# Side-chain swaps in a minibinder against a DUF6166 domain-containing protein

The target was the DUF6166 domain-containing protein from *Zavarzinella formosa*.

Target sequence: MRHYVGDRNPDGCEVMVTDLTHEGGGYPLDPRNDLRNYSPDGFEFGYSGSGPSQLALAILADVLEDDNLAVKLHIDFKNKVISRLEGNTFSLFKEDVQPAIAQLGASQRR

Starting binder sequence: MSEEEKREEARRKAREYGREALRLLLRLYRAPADDVAELERIEAEVERLAEKIERDAPNRKVLAGALALLFVLRVLIKMARKRQAAAQ

Backbone model:
Amino acid sequence: MRHYVGDRNPDGCEVMVTDLTHEGGGYPLDPRNDLRNYSPDGFEFGYSGSGPSQLALAILADVLEDDNLAVKLHIDFKNKVISRLEGNTFSLFKEDVQPAIAQLGASQRR
Amino acid sequence: MSEEEKREEARRKAREYGREALRLLLRLYRAPADDVAELERIEAEVERLAEKIERDAPNRKVLAGALALLFVLRVLIKMARKRQAAAQ
């Protein structure tokens, strides 16, 4: 069970991942600026923009463990999920995100 | 104490803190949404763990996993408290 948790604070948005199979149980979400560098200064969410695009890419790369697929799907994931997150915090379980990703992948293949 | 022994002790402590944080995370996940007292007990334990970690810092690299779990715990507690307040 993998869990993506974020909090916006005055210094920016921090996002951490929990995974019971990972040594230590948790780690900071890698922004994956190496795949696409939308936002070198960090993540955002709750609207459409470079920070939210970076967050969407980072989450999909972590969930899918397939960088090419993450790049292909992250804008749709941003529009359907990341841009609609409300408030200054979010909590996304991989088990709730995977069906949404699968739906996006099926649409893309068509 | 040798440098190698110091590093090994730090890793052992980090694993202990990580396991403690994971137990609290599971406890929080299982807590009934309307159980205010249980959420308060969990929050107290999280803050006690935070104090232990602060005492053993400064090696943030060794404690990275435990610190990530602590962040998650605090955010989830914040969200749960907001839900409880809205339900009152």
């Amino acid at each position: 069970m993998r869990h993506y948790v974020g909090d916006r604070n005055p210094d920016g948005c921090e996002v951490m991942v929990t995974d019971l199979t990972h040594e230590g149980g948790g780690y900071p979400l890698d922004p994956r600026n190496d795949l696409r560098n939308y936002s070198p200064d960090g993540f955002e969410f709750g609207y459409s923009g470079s920070g939210p695009s970076q967050l969407a890419l980072a989450i999909l790369a972590d969930v899918l463990e397939d960088d090419n697929l993450a790049v292909k799907l992250h804008i749709d994931f941003k529009n359907k999920v990341i841009s609609r997150l409300e408030g200054n915090t979010f909590s996304l379980f991989k088990e709730d995100v995977q069906p949404a990703i699968a739906q996006l992948g099926a649409s893309q293949r068509r | 104490m040798s440098e190698e022994e110091k590093r090994e002790e730090a890793r052992r402590k980090a694993r202990e803190y990580g396991r403690e944080a994971l137990r609290l995370l599971l406890r929080l996940y299982r807590a009934p949404a309307d159980d205010v007292a249980e959420l308060e007990r969990i929050e107290a334990e999280v803050e006690r763990l935070a104090e232990k970690i602060e005492r053993d810092a400064p090696n943030r690299k060794v404690l990275a996993g435990a610190l990530a779990l602590l962040f998650v715990l605090r955010v989830l507690i914040k969200m749960a408290r907001k839900r409880q307040a809205a339900a009152q």

Every structure described here was predicted, and every binding outcome was inferred from those structures rather than measured.

## 1. M79R

When M79R was applied to the starting binder, predicted binding went down. Met79, on the binder's third helix, had rested against the target strand residues Thr89, Phe90 and Ser91, whereas the arginine mutant could not be placed reliably on the target. A flexible, uncharged side chain probably suited this patch better than a charged group that is costly to remove from water. The starting design remained the parent sequence.

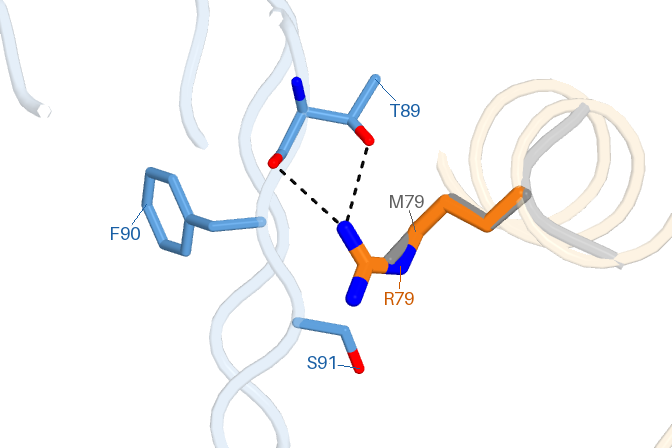
M79R beside target Thr89, Phe90 and Ser91, with the old side chain in gray, the new one in orange and target residues in blue. Here and below, any dashes link polar atoms that lie close in one sampled model; the text follows the consensus of the predictions, so the two can differ.

## 2. A64R

With A64R, predicted binding came out far stronger than for the parent sequence. Ala64, on helix 3, had made no consistent contact with the target, and Arg64 only grazed target Gly26. Next to it, binder Gly65 gained a backbone-to-backbone hydrogen bond with Gly26, while binder Ala68 lost its contact with target Tyr27. The gain may have come from a subtle reseating of the helix, since the arginine's own contact seemed too slight to explain it. A64R was carried forward.

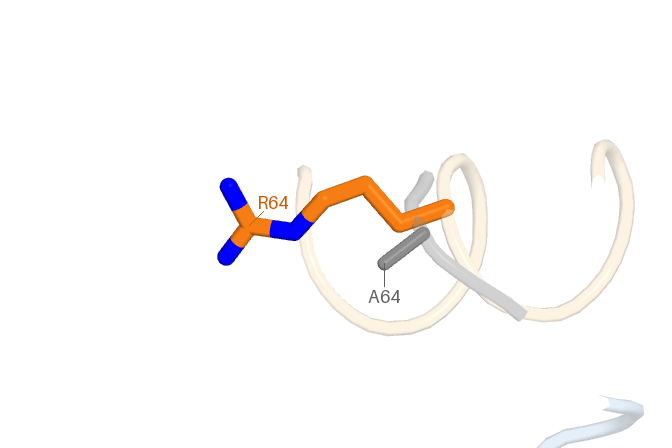
The A64R swap, with no target residue near enough to be drawn.

## 3. V72F

When V72F was put into the binder, predicted affinity fell sharply. Val72, in the middle of the binding face of helix 3, had sat against Val5 and Thr18 on the target's strands. With phenylalanine there, no dependable arrangement of the complex emerged. The ring was probably too large for the space between helix and sheet, and the swap was discarded.

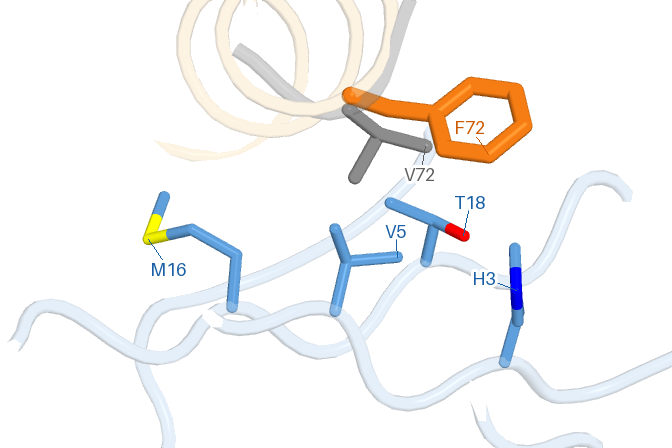
V72F with target His3, Val5, Met16 and Thr18.

## 4. A68T

Once A68T was introduced, the computed verdict was a large impairment of binding. Ala68, on helix 3, had lain against target Met16 and Gly26; threonine kept both and added Tyr27. The contacts alone therefore did not explain the loss. One possibility was that a branched, polar side chain, which also favors a helix less than alanine does, fitted poorly where the chains came close. Ala68 was retained.

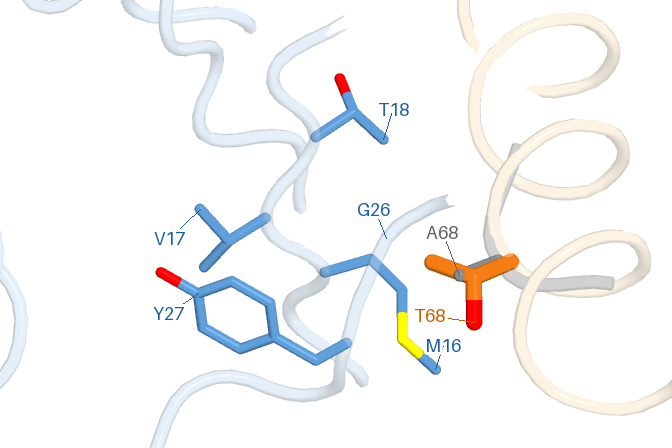
A68T with target Met16, Val17, Thr18, Gly26 and Tyr27.

## 5. L69N/V72W

Applying L69N/V72W sent predicted binding steeply down. On helix 3 of the parent sequence, Leu69 had contacted target Thr18, Leu20 and Gly25, and Val72 had contacted target Val5 and Thr18. The double mutant had no well-defined binding mode and was dropped. Crowding by tryptophan would agree with the result for V72F, although the effect of the short, polar asparagine could not be separated from it.

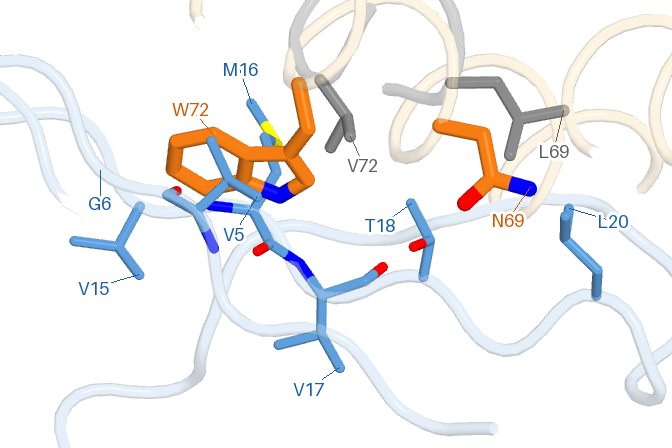
L69N/V72W laid onto the parent's pose, with target Val5, Gly6, Val15, Met16, Val17, Thr18 and Leu20.

## 6. A14L/F71R

With A14L/F71R, modelled binding was far weaker than for the parent sequence. Ala14, on helix 1, had only brushed target Gly24, whereas Phe71, on helix 3, had spread across target Val5, Asp7, Glu14 and Met16. The mutant's position on the target was uncertain, even though arginine might have paired with either acidic residue. Loss of the broad aromatic surface seemed the likelier cause, but neither swap was tested alone, and neither was kept.

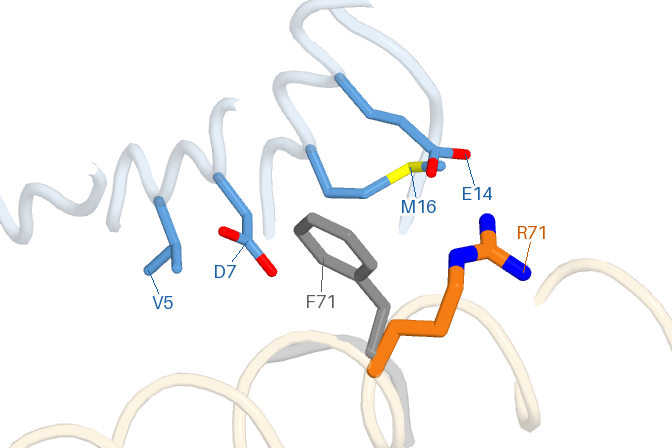
F71R laid onto the parent's pose, with target Val5, Asp7, Glu14 and Met16.

## 7. L25P

Putting L25P into the binder greatly lowered its expected affinity. Leu25, on helix 1, had made only light contact with target Leu20. Proline sat more fully against that residue, but the binder shifted: its Leu22 left target Leu20, its Leu69 left target Thr18, and its Gly65 lost the hydrogen bond to target Gly26. Proline lacks the amide hydrogen that a regular helix needs, so a distortion of helix 1 plausibly spread across the interface. The swap was rejected.

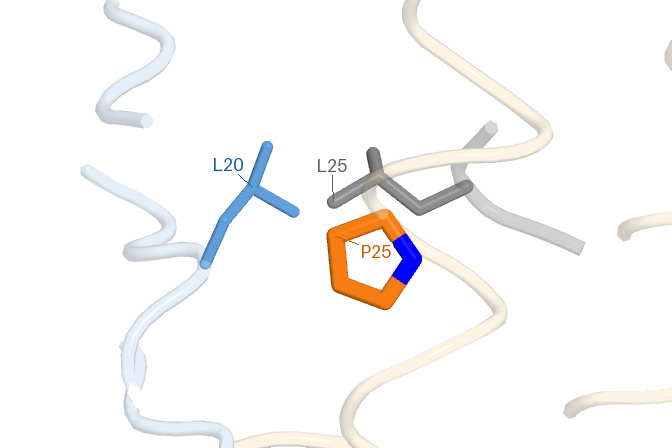
L25P with target Leu20, the old binder being laid onto the new pose.

## 8. K78H

On introduction of K78H, the prediction was for severely impaired binding. Lys78, on helix 3, had formed a salt bridge with target Asp7, and the mutant yielded no trustworthy complex. Histidine is shorter than lysine and mostly uncharged at neutral pH, so it probably could not maintain the ion pair. The parent sequence was unchanged.

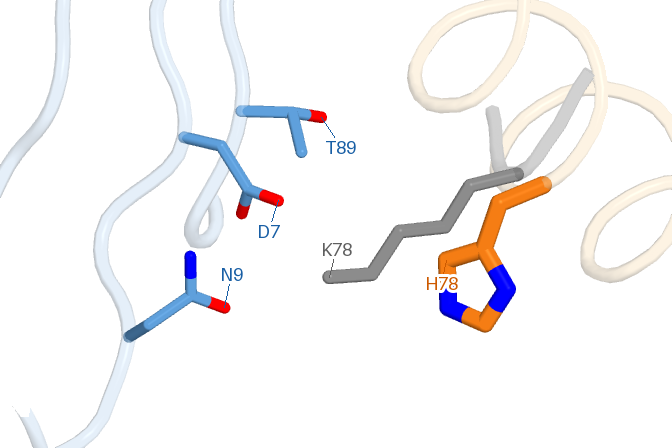
K78H laid onto the parent's pose, with target Asp7, Asn9 and Thr89.

## 9. F71N/L76Q

When F71N/L76Q was applied, computed binding dropped a long way. On helix 3, Phe71 had covered target Val5, Asp7, Glu14 and Met16, and Leu76 had leaned on target His3. With both replaced by polar amides, the binder could not be positioned with any certainty. Loss of buried nonpolar surface was a reasonable explanation, though the share of each swap was unknown. Both were discarded.

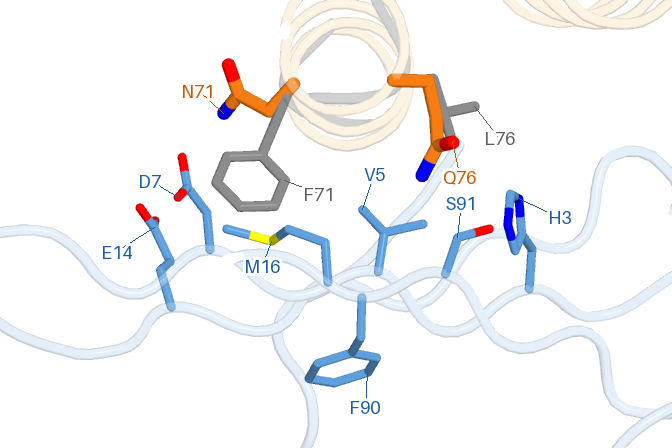
F71N/L76Q laid onto the parent's pose, with target His3, Val5, Asp7, Glu14, Met16, Phe90 and Ser91.

## 10. L69Q

With L69Q, predicted binding came out stronger than for the parent sequence. Leu69, on helix 3, had pressed against target Thr18, Leu20 and Gly25, while glutamine made light contacts with Thr18, His22, Gly24, Gly25 and Gly26. Binder Arg64 now met target Pro28 and binder Ala68 regained target Tyr27, although the hydrogen bond from binder Gly65 to target Gly26 disappeared. A long side chain with a polar tip may have suited the exposed backbone of this glycine-rich loop. L69Q joined A64R in the parent sequence.

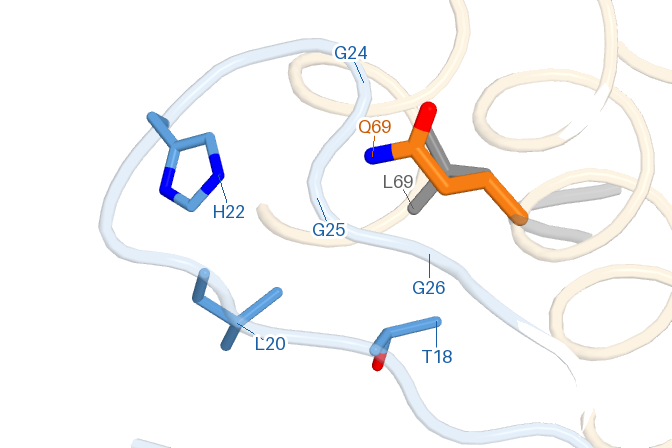
L69Q with target Thr18, Leu20, His22, Gly24, Gly25 and Gly26.

## 11. R15E

When R15E was placed in the binder, predicted affinity held roughly steady. Arg15, on helix 1, had just reached Glu23 in the target's loop, and glutamate made no persistent contact. That a charge reversal near an acidic residue mattered so little suggested that this position was peripheral to the interface. The swap was not adopted.

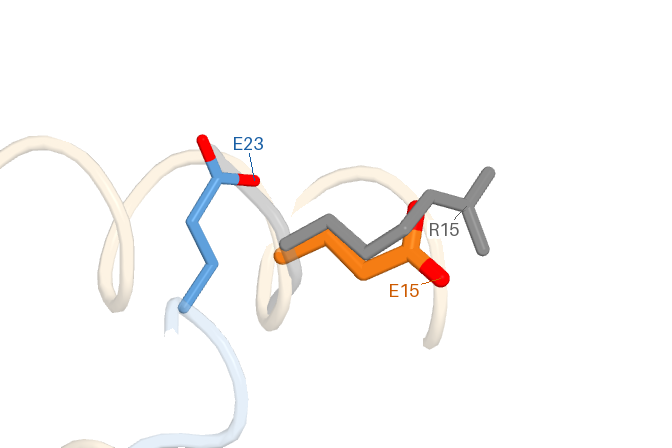
R15E with target Glu23.

## 12. G18Y/L22H

After G18Y/L22H was introduced, the modelled verdict was impaired binding. On helix 1, Gly18 had skimmed target Glu23 and Gly24, and the tyrosine replacing it lay against Glu23. Binder Leu22 had contacted target Leu20, His22 and Glu23, of which the new histidine kept only Leu20. Either a more polar neighbor for Leu20 or the tyrosine's placement against the loop could have been responsible. Neither swap was carried forward.

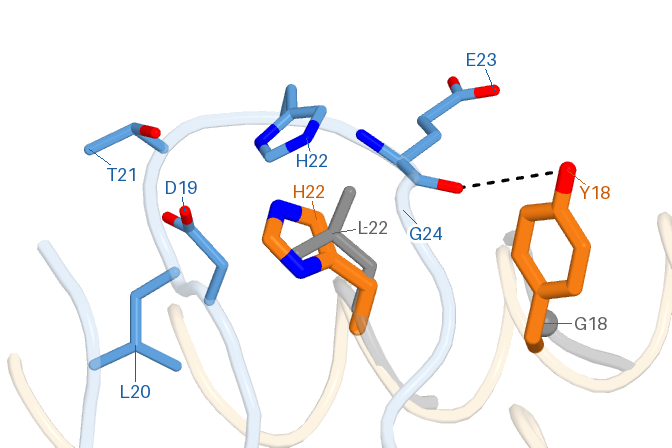
G18Y/L22H with target Asp19, Leu20, Thr21, His22, Glu23 and Gly24.

## 13. L22F/K78R

Applying L22F/K78R left predicted binding essentially flat. On helix 1, Phe22 kept the leucine's contact with target Leu20 but not those with His22 and Glu23. On helix 3, Arg78 preserved the salt bridge to target Asp7, and Gln69 settled against target Thr18 and gained a hydrogen bond to the backbone of target Gly24. Set beside K78H, this suggested that position 78 needed a long, positive side chain, although the two swaps might have offset each other. The parent sequence stood.

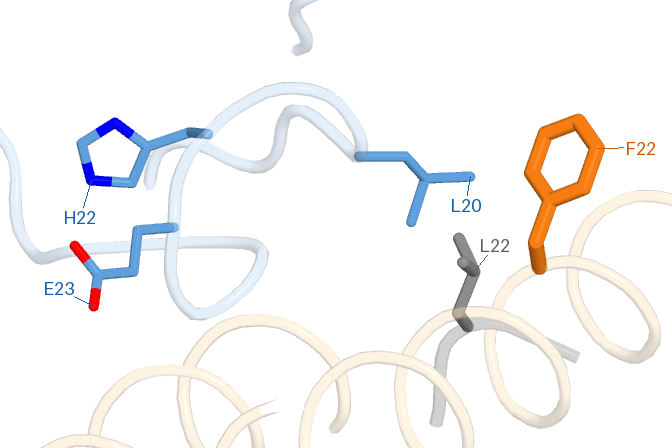
L22F with target Leu20, His22 and Glu23.

## 14. Q69M

With Q69M, computed binding was weaker than for the parent sequence. The glutamine's light contacts with target Thr18, His22 and Gly24 to Gly26 gave way to a firmer one between methionine and Gly25. Binder Arg15 gained a salt bridge with target Glu23 and binder Gly65 recovered its hydrogen bond to target Gly26, but binder Arg64 lost target Pro28. The added bonds were evidently no guarantee of improvement. Glutamine had now outperformed both leucine and methionine, which pointed to a role for its amide, and it was retained.

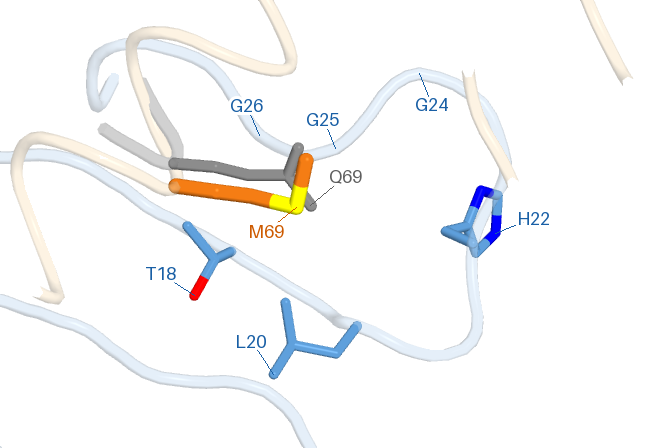
Q69M with target Thr18, Leu20, His22, Gly24, Gly25 and Gly26.

## 15. V75M

When V75M was put into the binder, expected affinity fell markedly. Val75, on helix 3, had nestled against target Val5, Asp7 and Thr89, and methionine met the same residues, so the contacts offered no explanation. The longer, more flexible chain may have been strained in a space suited to compact valine. The swap was set aside.

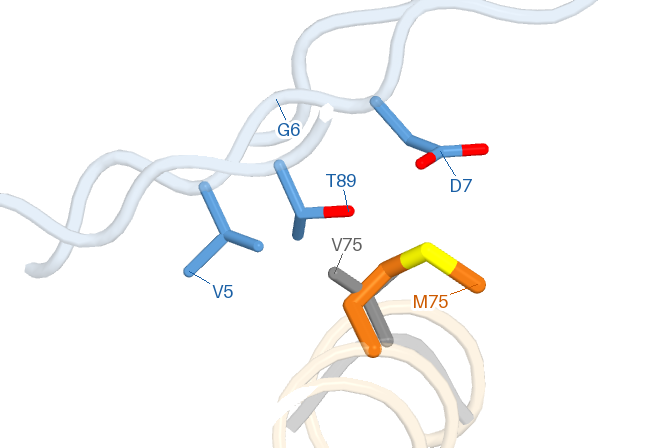
V75M with target Val5, Gly6, Asp7 and Thr89.

## 16. G18N/A21Y

Once G18N/A21Y was introduced, the predicted verdict was improved binding. On helix 1, Ala21 had lacked a steady partner, whereas Tyr21 formed a hydrogen bond to target Thr18 and lay against both Thr18 and Leu20. Binder Asn18 exchanged the glycine's faint contacts with target Glu23 and Gly24 for a closer one with Leu20, and Lys61 on helix 3 gained contact with target Glu23. Tyrosine's ring and hydroxyl seemed well matched to this partly polar surface, but neither swap could be credited alone. Both entered the parent sequence.

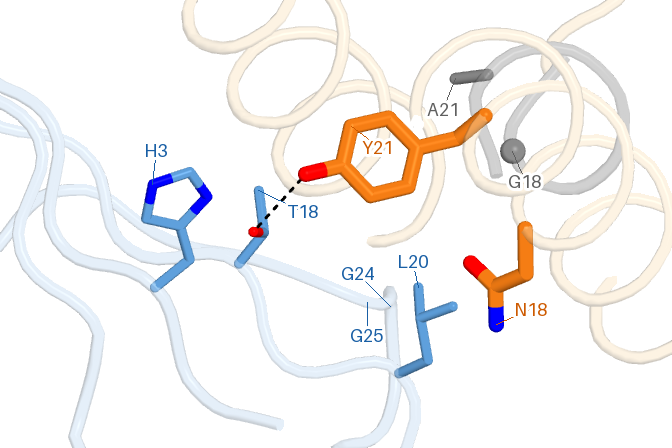
G18N/A21Y with target His3, Thr18, Leu20, Gly24 and Gly25.

## 17. N18F

When N18F was applied, modelled binding stayed about level. Binder Asn18 had contacted only target Leu20, while phenylalanine extended over Thr18, Asp19, Leu20 and Gly25. However, binder Tyr21 and Leu22 both lost target Leu20, and binder Leu76 lost target His3. The ring appeared to redistribute contacts without a net benefit, and Asn18 was kept.

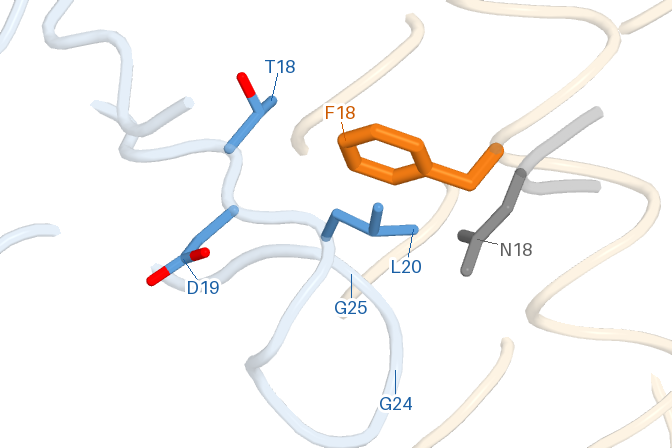
N18F with target Thr18, Asp19, Leu20, Gly24 and Gly25.

## 18. Y21L/A68L

With Y21L/A68L, predicted binding came out far weaker than for the parent sequence. Binder Tyr21 had engaged target Thr18 and Leu20, and binder Ala68 had fitted against target Met16, Gly26 and Tyr27. No reliable complex was obtained for the mutant. Leucine could not reproduce the tyrosine's hydrogen bond, and extra bulk at position 68 probably caused crowding, in line with A68T. The two effects were not separable, and both swaps were rejected.

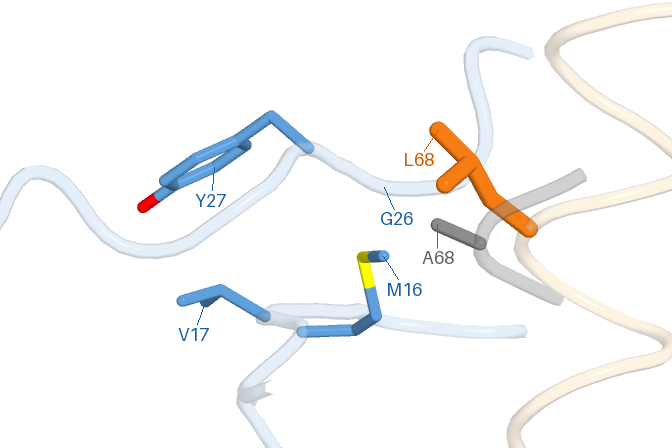
A68L with target Met16, Val17, Gly26 and Tyr27.

## 19. V72L

Putting V72L into the binder caused a large fall in predicted affinity. Leucine kept the valine's contacts with target Val5 and Thr18 and added His3 and Met16. Elsewhere, binder Gln69 settled against target Gly25, and binder Lys78 lost contact with target Thr89. Together with the phenylalanine and tryptophan mutants, this suggested that even one extra carbon disturbed the seating of helix 3, despite the wider reach. Val72 was retained.

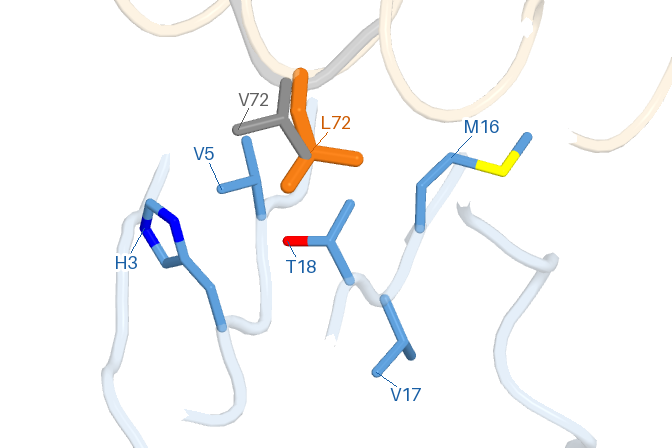
V72L with target His3, Val5, Met16, Val17 and Thr18.

## The final design and the preferences of the target

The best design was mutant 16, which carried G18N/A21Y/A64R/L69Q relative to the starting binder. It was predicted to bind far better than the start, and its interface was modelled with confidence.

Final binder sequence: MSEEEKREEARRKAREYNREYLRLLLRLYRAPADDVAELERIEAEVERLAEKIERDAPNRKVLRGALAQLFVLRVLIKMARKRQAAAQ

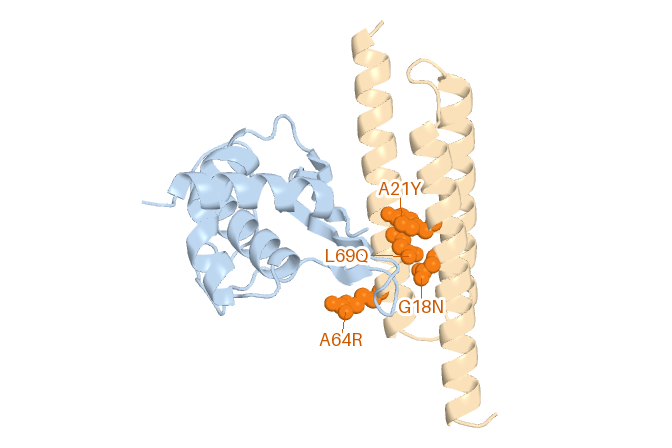
The whole final complex, with the target in pale blue, the binder in pale orange and the side chains that differ from the start as orange spheres.

Helix 3 carried most of the interface, and where it crossed the target's strands the predictions favored the original residues. They called for compact side chains at binder Ala68, against target Met16, Gly26 and Tyr27, and at binder Val72 and Val75, around target Val5. They also favored a long, positive side chain at position 78 for target Asp7, and methionine over arginine at position 79 for target Thr89 to Ser91. An aromatic ring at position 71 and a nonpolar residue at position 76 appeared to be preferred, though only double mutants tested them.

The predicted gains arose around the target segment from Thr18 to Pro28. There the favored binder had Arg64 against target Pro28, polar Gln69 beside Thr18 and the glycine-rich loop, and the pair Asn18 and Tyr21 joining Leu22 around target Leu20. Binder Lys61 formed a salt bridge with target Glu23 in the final model but was never varied. Position 15 tolerated a charge reversal, and position 18 accepted phenylalanine.

The predictions argued against added bulk at binder positions 68, 72 and 75, loss of the charge at 78, polar replacements for the nonpolar residues facing the sheet, and proline at position 25 in helix 1. Overall, they favored preserving the close fit of helix 3 on the strands while adding side chains with both reach and polar groups beside the target's loop.